Scientist: The target is Phage-Barnase-EndoU-ColicinE5/D-RelE like nuclease 2 domain-containing protein, possibly one domain of it: MELEEPVLKILRKKYQPSSFIETHCNRYDMAFKTDKEGDAIVLVLGRKDDTGHIKGERFTRRLRQMANGRIVKEYWEHKGKAS

The starting nanobody, numbered sequentially along its chain: EVQLVESGGGLVQPGGSLRLSCAASGRTFSIAFMAWYRQAPGKGRELVAGIFFFDLFNYADSVKGRFTISRDNAKNTLYLQMNSLRPEDTAVYYCVAGLRGRGMIKVFNPADAPYWGQGTLVTVSS

All structures and binding changes here are computed predictions, not lab measurements.

If the binder carries valine 107 to threonine, does binding get stronger?

Colleague: No, predicted binding stays about the same. This CDR3 valine rests against the target's Gln16 and Ile21, while the similarly sized but more polar threonine keeps only Gln16. The starting design remains the reference.

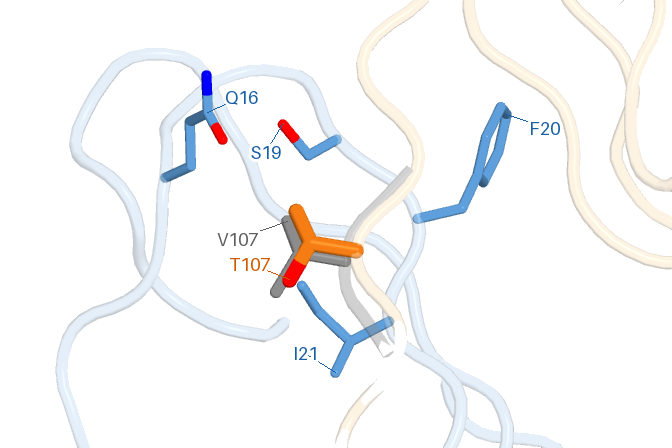
Valine 107 to threonine near target Gln16 and Ile21, with the old side chain gray, the new one orange and target residues blue. In every panel, a dashed line is a polar contact in that particular model; the discussion ignores those that don't recur across predictions.

Scientist: What does phenylalanine 54 to valine do to affinity?

Colleague: Nothing meaningful; predicted affinity holds steady. This CDR2 position trades contact with target His53 for Ser83, suggesting its ring is dispensable. The swap is not kept.

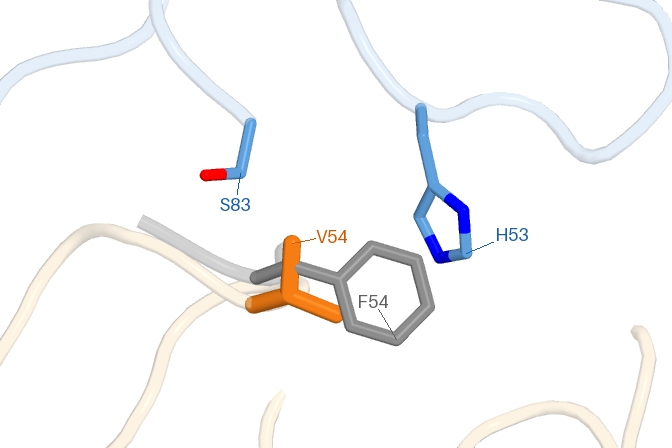
Phenylalanine 54 to valine, with target His53 and Ser83.

Scientist: Would phenylalanine 108 to tyrosine bind less well than the reference?

Colleague: No, it is predicted to bind far better. This CDR3 residue keeps its packing and backbone hydrogen bond with target Phe20, and the added hydroxyl bonds to target Glu22, a plausible source of the gain. Binder Asn109 also gains a hydrogen bond to target Ser19. This becomes the reference.

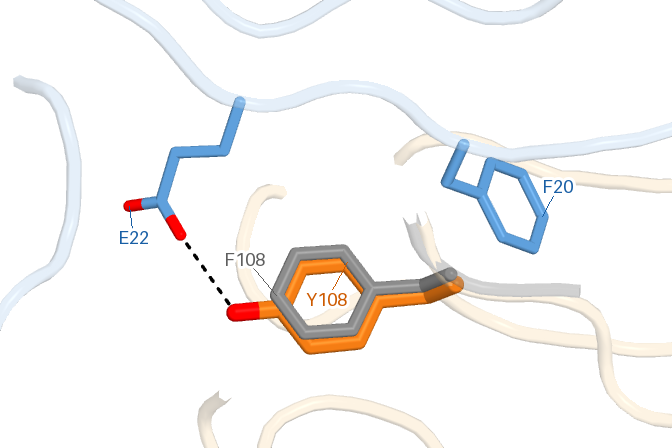
Phenylalanine 108 to tyrosine, with target Phe20 and Glu22.

Scientist: Do methionine 104 to leucine and asparagine 109 to serine together strengthen binding?

Colleague: No, modelled binding is much the same. In CDR3, Leu104 preserves the backbone hydrogen bond to target Thr23. The shorter Ser109 loses the bond to target Ser19, which therefore seems minor. Neither swap is kept.

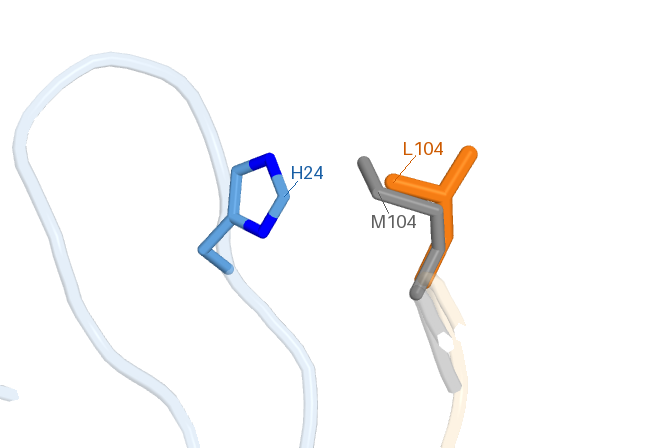
Methionine 104 to leucine, with target His24.

Scientist: How does lysine 106 to asparagine affect affinity?

Colleague: It lowers predicted affinity sharply, so the reference stands. The CDR3 lysine lies against target Glu22, and their backbones hydrogen-bond. The variant cannot be placed reliably, but a short polar side chain may suit this strand pairing poorly.

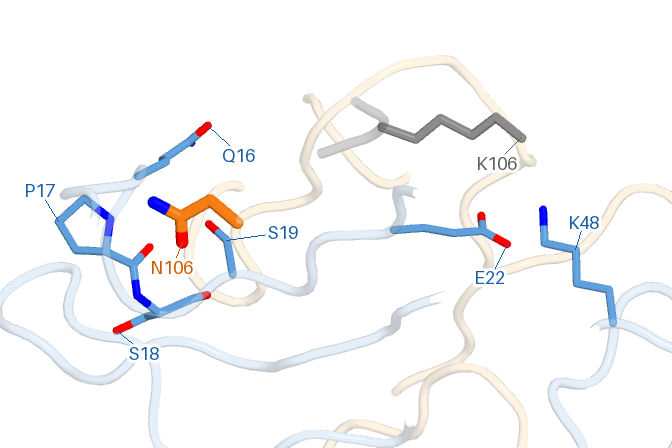
Lysine 106 to asparagine, laid onto the earlier design's pose, with target Glu22 and Lys48.

Scientist: Would aspartate 55 to serine bind less well?

Colleague: No, about as well, by prediction. This CDR2 residue bonds to target Arg58 through its backbone, which serine can also do. The neighbouring binder phenylalanines lose some packing, and the reference is unchanged.

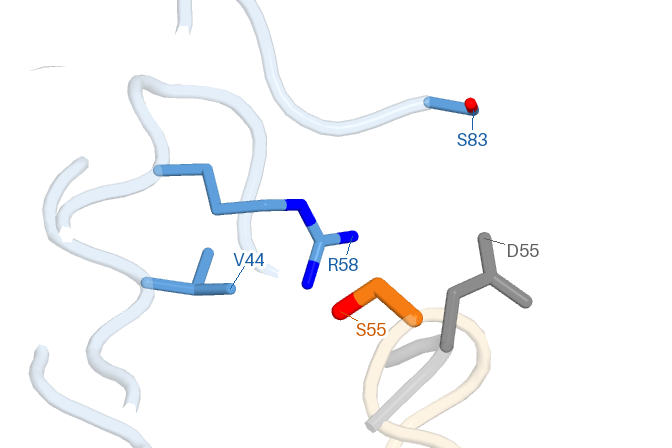
Aspartate 55 to serine, with target Val44, Arg58 and Ser83.

Scientist: With arginine 100 to lysine and lysine 106 to valine, does binding get stronger?

Colleague: Yes, it is predicted to. Both sit in CDR3, where position 100 only grazes the target before and after. Val106 keeps the backbone pairing with target Glu22 and removes a positive charge near target Lys48. Less repulsion and valine's preference for strands may help, though this step cannot separate the swaps. Both enter the reference.

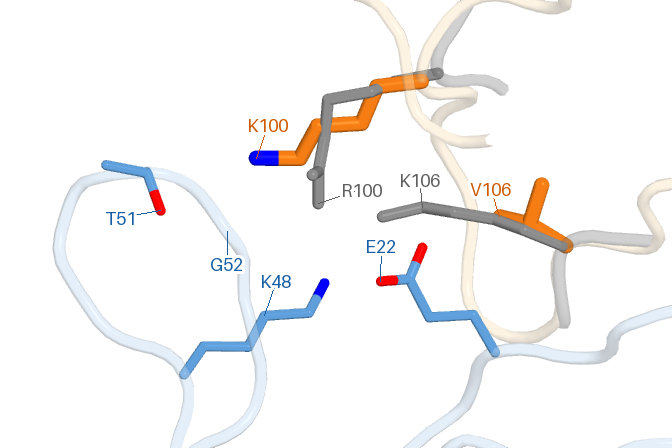
Arginine 100 to lysine and lysine 106 to valine, with target Glu22, Lys48, Thr51 and Gly52.

Scientist: What do phenylalanine 52 to isoleucine and phenylalanine 53 to leucine do?

Colleague: They lower computed affinity. In CDR2, Phe52 touches target Phe20, Glu22 and Ala31, whereas Ile52 reaches only Phe20. Binder position 53 shifts from target Gly52 and His53 to Glu22. Either change could be responsible, and both are dropped.

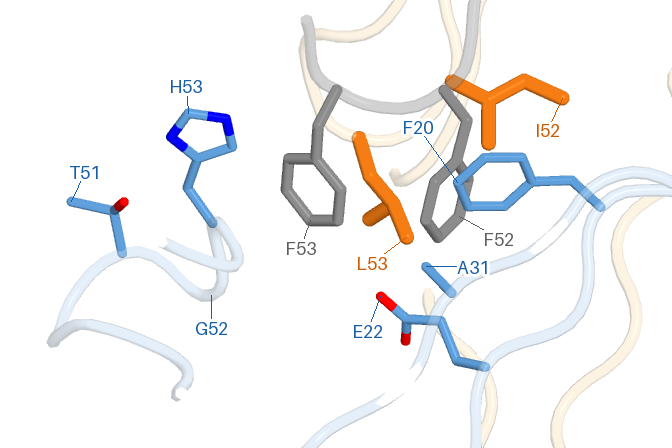
Phenylalanine 52 to isoleucine and phenylalanine 53 to leucine, with target Phe20, Glu22, Ala31 and His53.

Scientist: Would valine 107 to tyrosine bind less well than the reference?

Colleague: Yes, far less well in the prediction. Tyrosine retains the contacts with target Gln16 and Ile21 and adds Tyr15, while binder Phe33 leaves target Phe20. The contacts don't explain so large a drop, though the ring may be too bulky here. Valine stays.

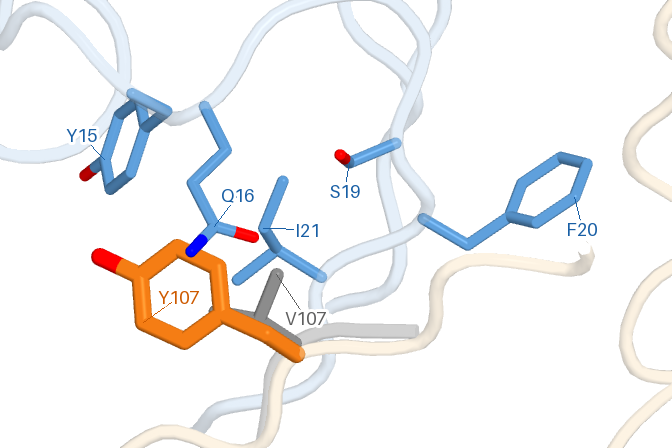
Valine 107 to tyrosine, with target Tyr15, Gln16 and Ile21.

Scientist: Does isoleucine 105 to valine, with tyrosine 108 to phenylalanine, strengthen binding?

Colleague: No, predicted binding weakens greatly instead. In CDR3, the smaller Val105 only brushes target Thr23, and Phe108 loses both packing and the hydrogen bond with target Glu22. The earlier gain from tyrosine points toward position 108 as the cause. The reference stands.

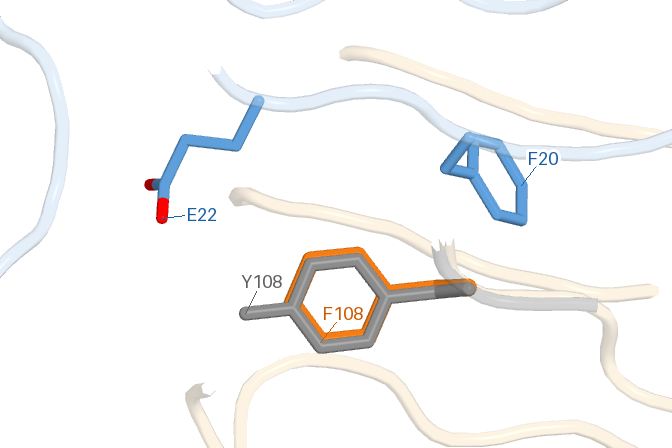
Tyrosine 108 to phenylalanine, with target Phe20 and Glu22.

Scientist: What does leucine 56 to isoleucine do to affinity?

Colleague: It lowers predicted affinity. This CDR2 leucine nestles among target Phe20, Ala31, Phe32, Val42 and Val44. Isoleucine, branching closer to the backbone, loses Val42 and picks up target Lys33. This hydrophobic patch seems sensitive to shape, and leucine stays.

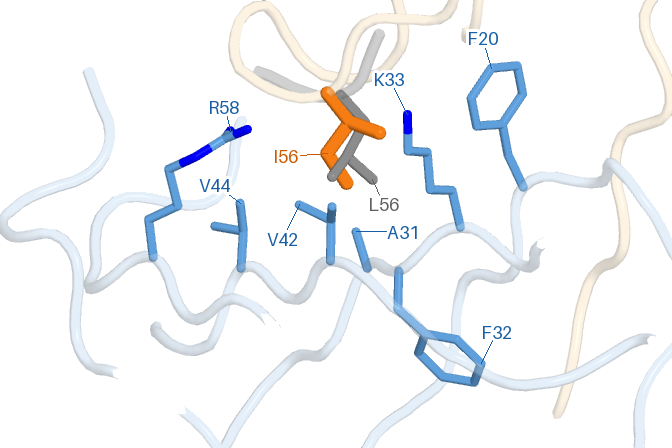
Leucine 56 to isoleucine, with target Phe20, Ala31, Phe32, Lys33, Val42 and Val44.

Scientist: Would leucine 56 to glutamate plus lysine 100 to tyrosine bind less well?

Colleague: Yes, it is expected to bind far less well, and neither swap is kept. No dependable pose emerges. Burying a charge in the patch that binder Leu56 fills is probably costly, while Lys100 is peripheral, but the tyrosine could contribute too.

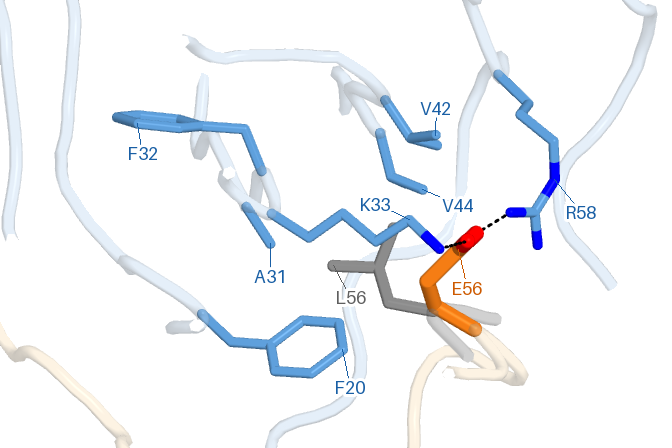
Leucine 56 to glutamate, with target Phe20, Phe32, Val42 and Val44.

Scientist: If the binder carries phenylalanine 52 to leucine and isoleucine 105 to valine, is binding stronger?

Colleague: No, predicted binding stays about level, so the reference holds. Leu52 keeps target Phe20 but loses Glu22 and Ala31, and Val105 loosens from target Thr23. Those lost contacts appear expendable, which further implicates position 108 in the earlier step containing Val105.

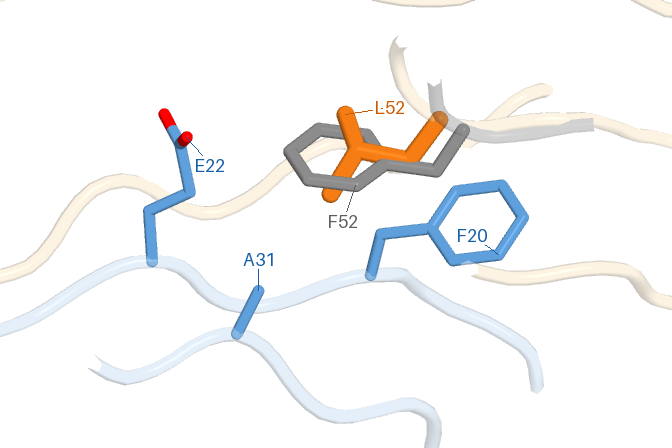
Phenylalanine 52 to leucine, with target Phe20, Glu22 and Ala31.

Scientist: How do tyrosine 108 to serine and asparagine 109 to serine affect affinity?

Colleague: They lower modelled affinity steeply and are dropped. The variant has no trustworthy placement. Binder Asn109 only skims the target, and serine there is tolerated in an earlier step, so the likelier cause is losing the ring against target Phe20 and Glu22.

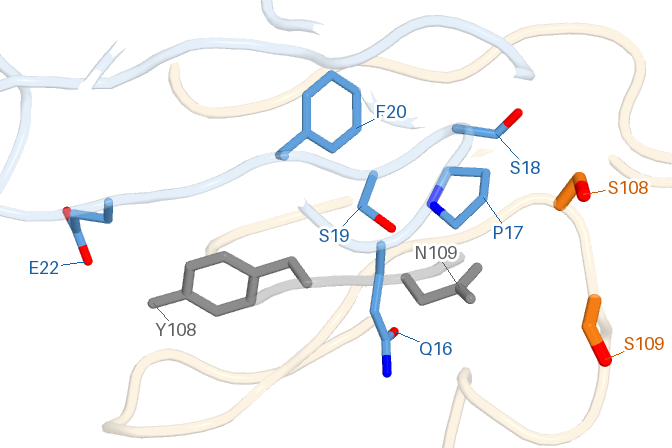
Tyrosine 108 and asparagine 109 to serine, laid onto the earlier design's pose, with target Ser19, Phe20 and Glu22.

Scientist: Would phenylalanine 57 to glutamate bind less well?

Colleague: Yes, less well by prediction. This CDR2 residue's backbone bond to target Lys33 survives, but binder Phe52 loses contact with target Glu22 and Ala31. The effect may be indirect, through how the loop sits. Phenylalanine stays.

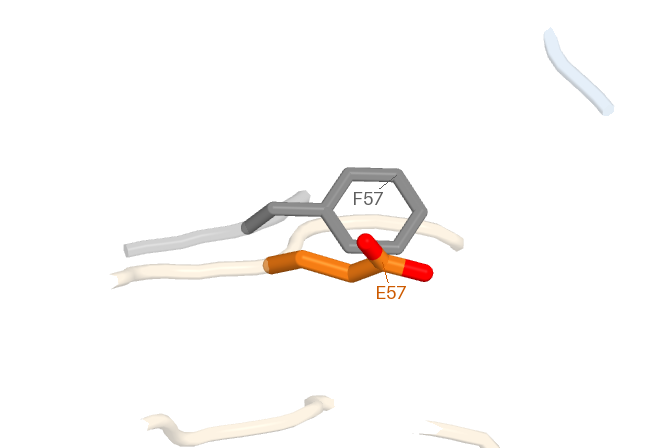
Phenylalanine 57 to glutamate, with no target residue close enough to draw.

Scientist: Does valine 106 to threonine make binding stronger?

Colleague: No, computed binding weakens instead. The backbone pairing with target Glu22 persists as a hydroxyl replaces a methyl. Together with the asparagine result, this suggests that short polar side chains fit worse than valine or lysine's hydrocarbon stem. Valine remains.

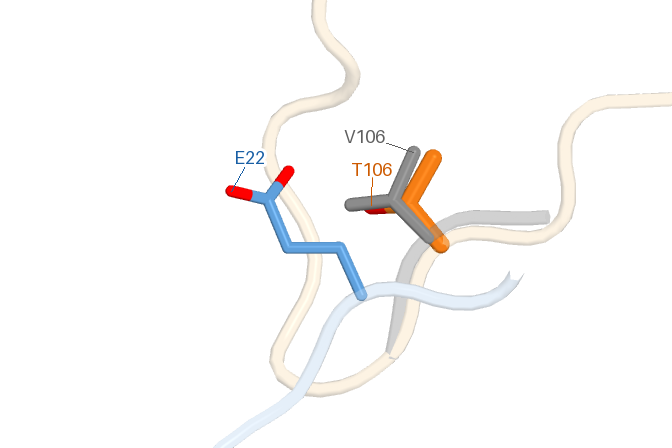
Valine 106 to threonine, with target Glu22.

Scientist: What does phenylalanine 53 to asparagine do to affinity?

Colleague: It raises predicted affinity. The ring leans on target Gly52 and His53, whereas asparagine tucks against target Ala31 and Ile54. Its backbone bonds to His53 and its side chain to Ile54's backbone, so a small amide seems to suit this strand. Binder Tyr108 loses its hydrogen bond to target Glu22, so that bond may not wholly explain tyrosine's advantage. The swap is kept.

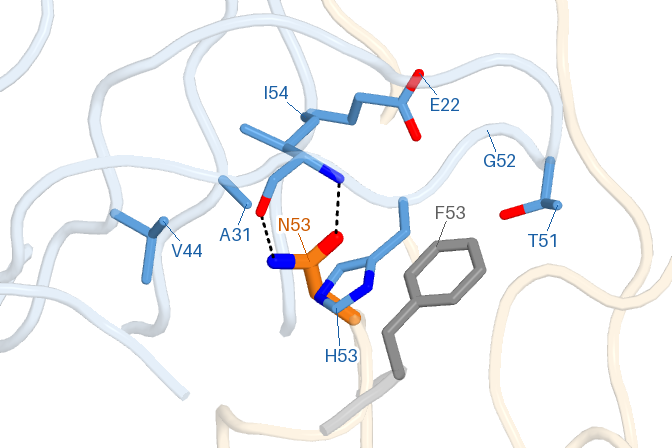
Phenylalanine 53 to asparagine, with target Ala31, Gly52, His53 and Ile54.

Scientist: Which design ranks best overall?

Colleague: The one carrying Asn53, Lys100, Val106 and Tyr108. Its interface is confidently modelled, and it is predicted to bind far better than the start: EVQLVESGGGLVQPGGSLRLSCAASGRTFSIAFMAWYRQAPGKGRELVAGIFNFDLFNYADSVKGRFTISRDNAKNTLYLQMNSLRPEDTAVYYCVAGLKGRGMIVVYNPADAPYWGQGTLVTVSS

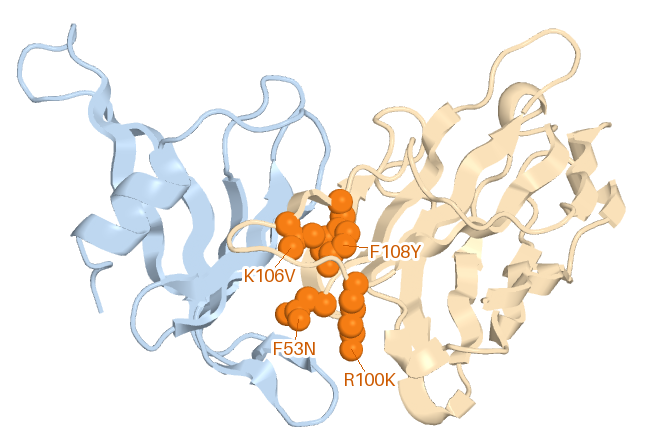
The whole final complex, target pale blue and binder pale orange, with side chains that differ from the start as orange spheres.

Scientist: So what does this target want from a binder?

Colleague: The predictions favor a CDR3 that pairs its backbone with the target strand from Phe20 to Thr23, with tyrosine at 108 against Phe20, a compact residue at 107, and valine at 106, seen only alongside the Lys100 swap. In CDR2, they favor leucine at 56 for the hydrophobic patch, asparagine at 53 for bonding to the target backbone, and phenylalanine or leucine at 52 against target Phe20. Binder positions 54, 55, 104, 105 and 109 look more forgiving.

They disfavor short polar side chains at 106, a bulky ring at 107, glutamate at 57, and replacing the binder's Tyr108 or Leu56, even with close relatives.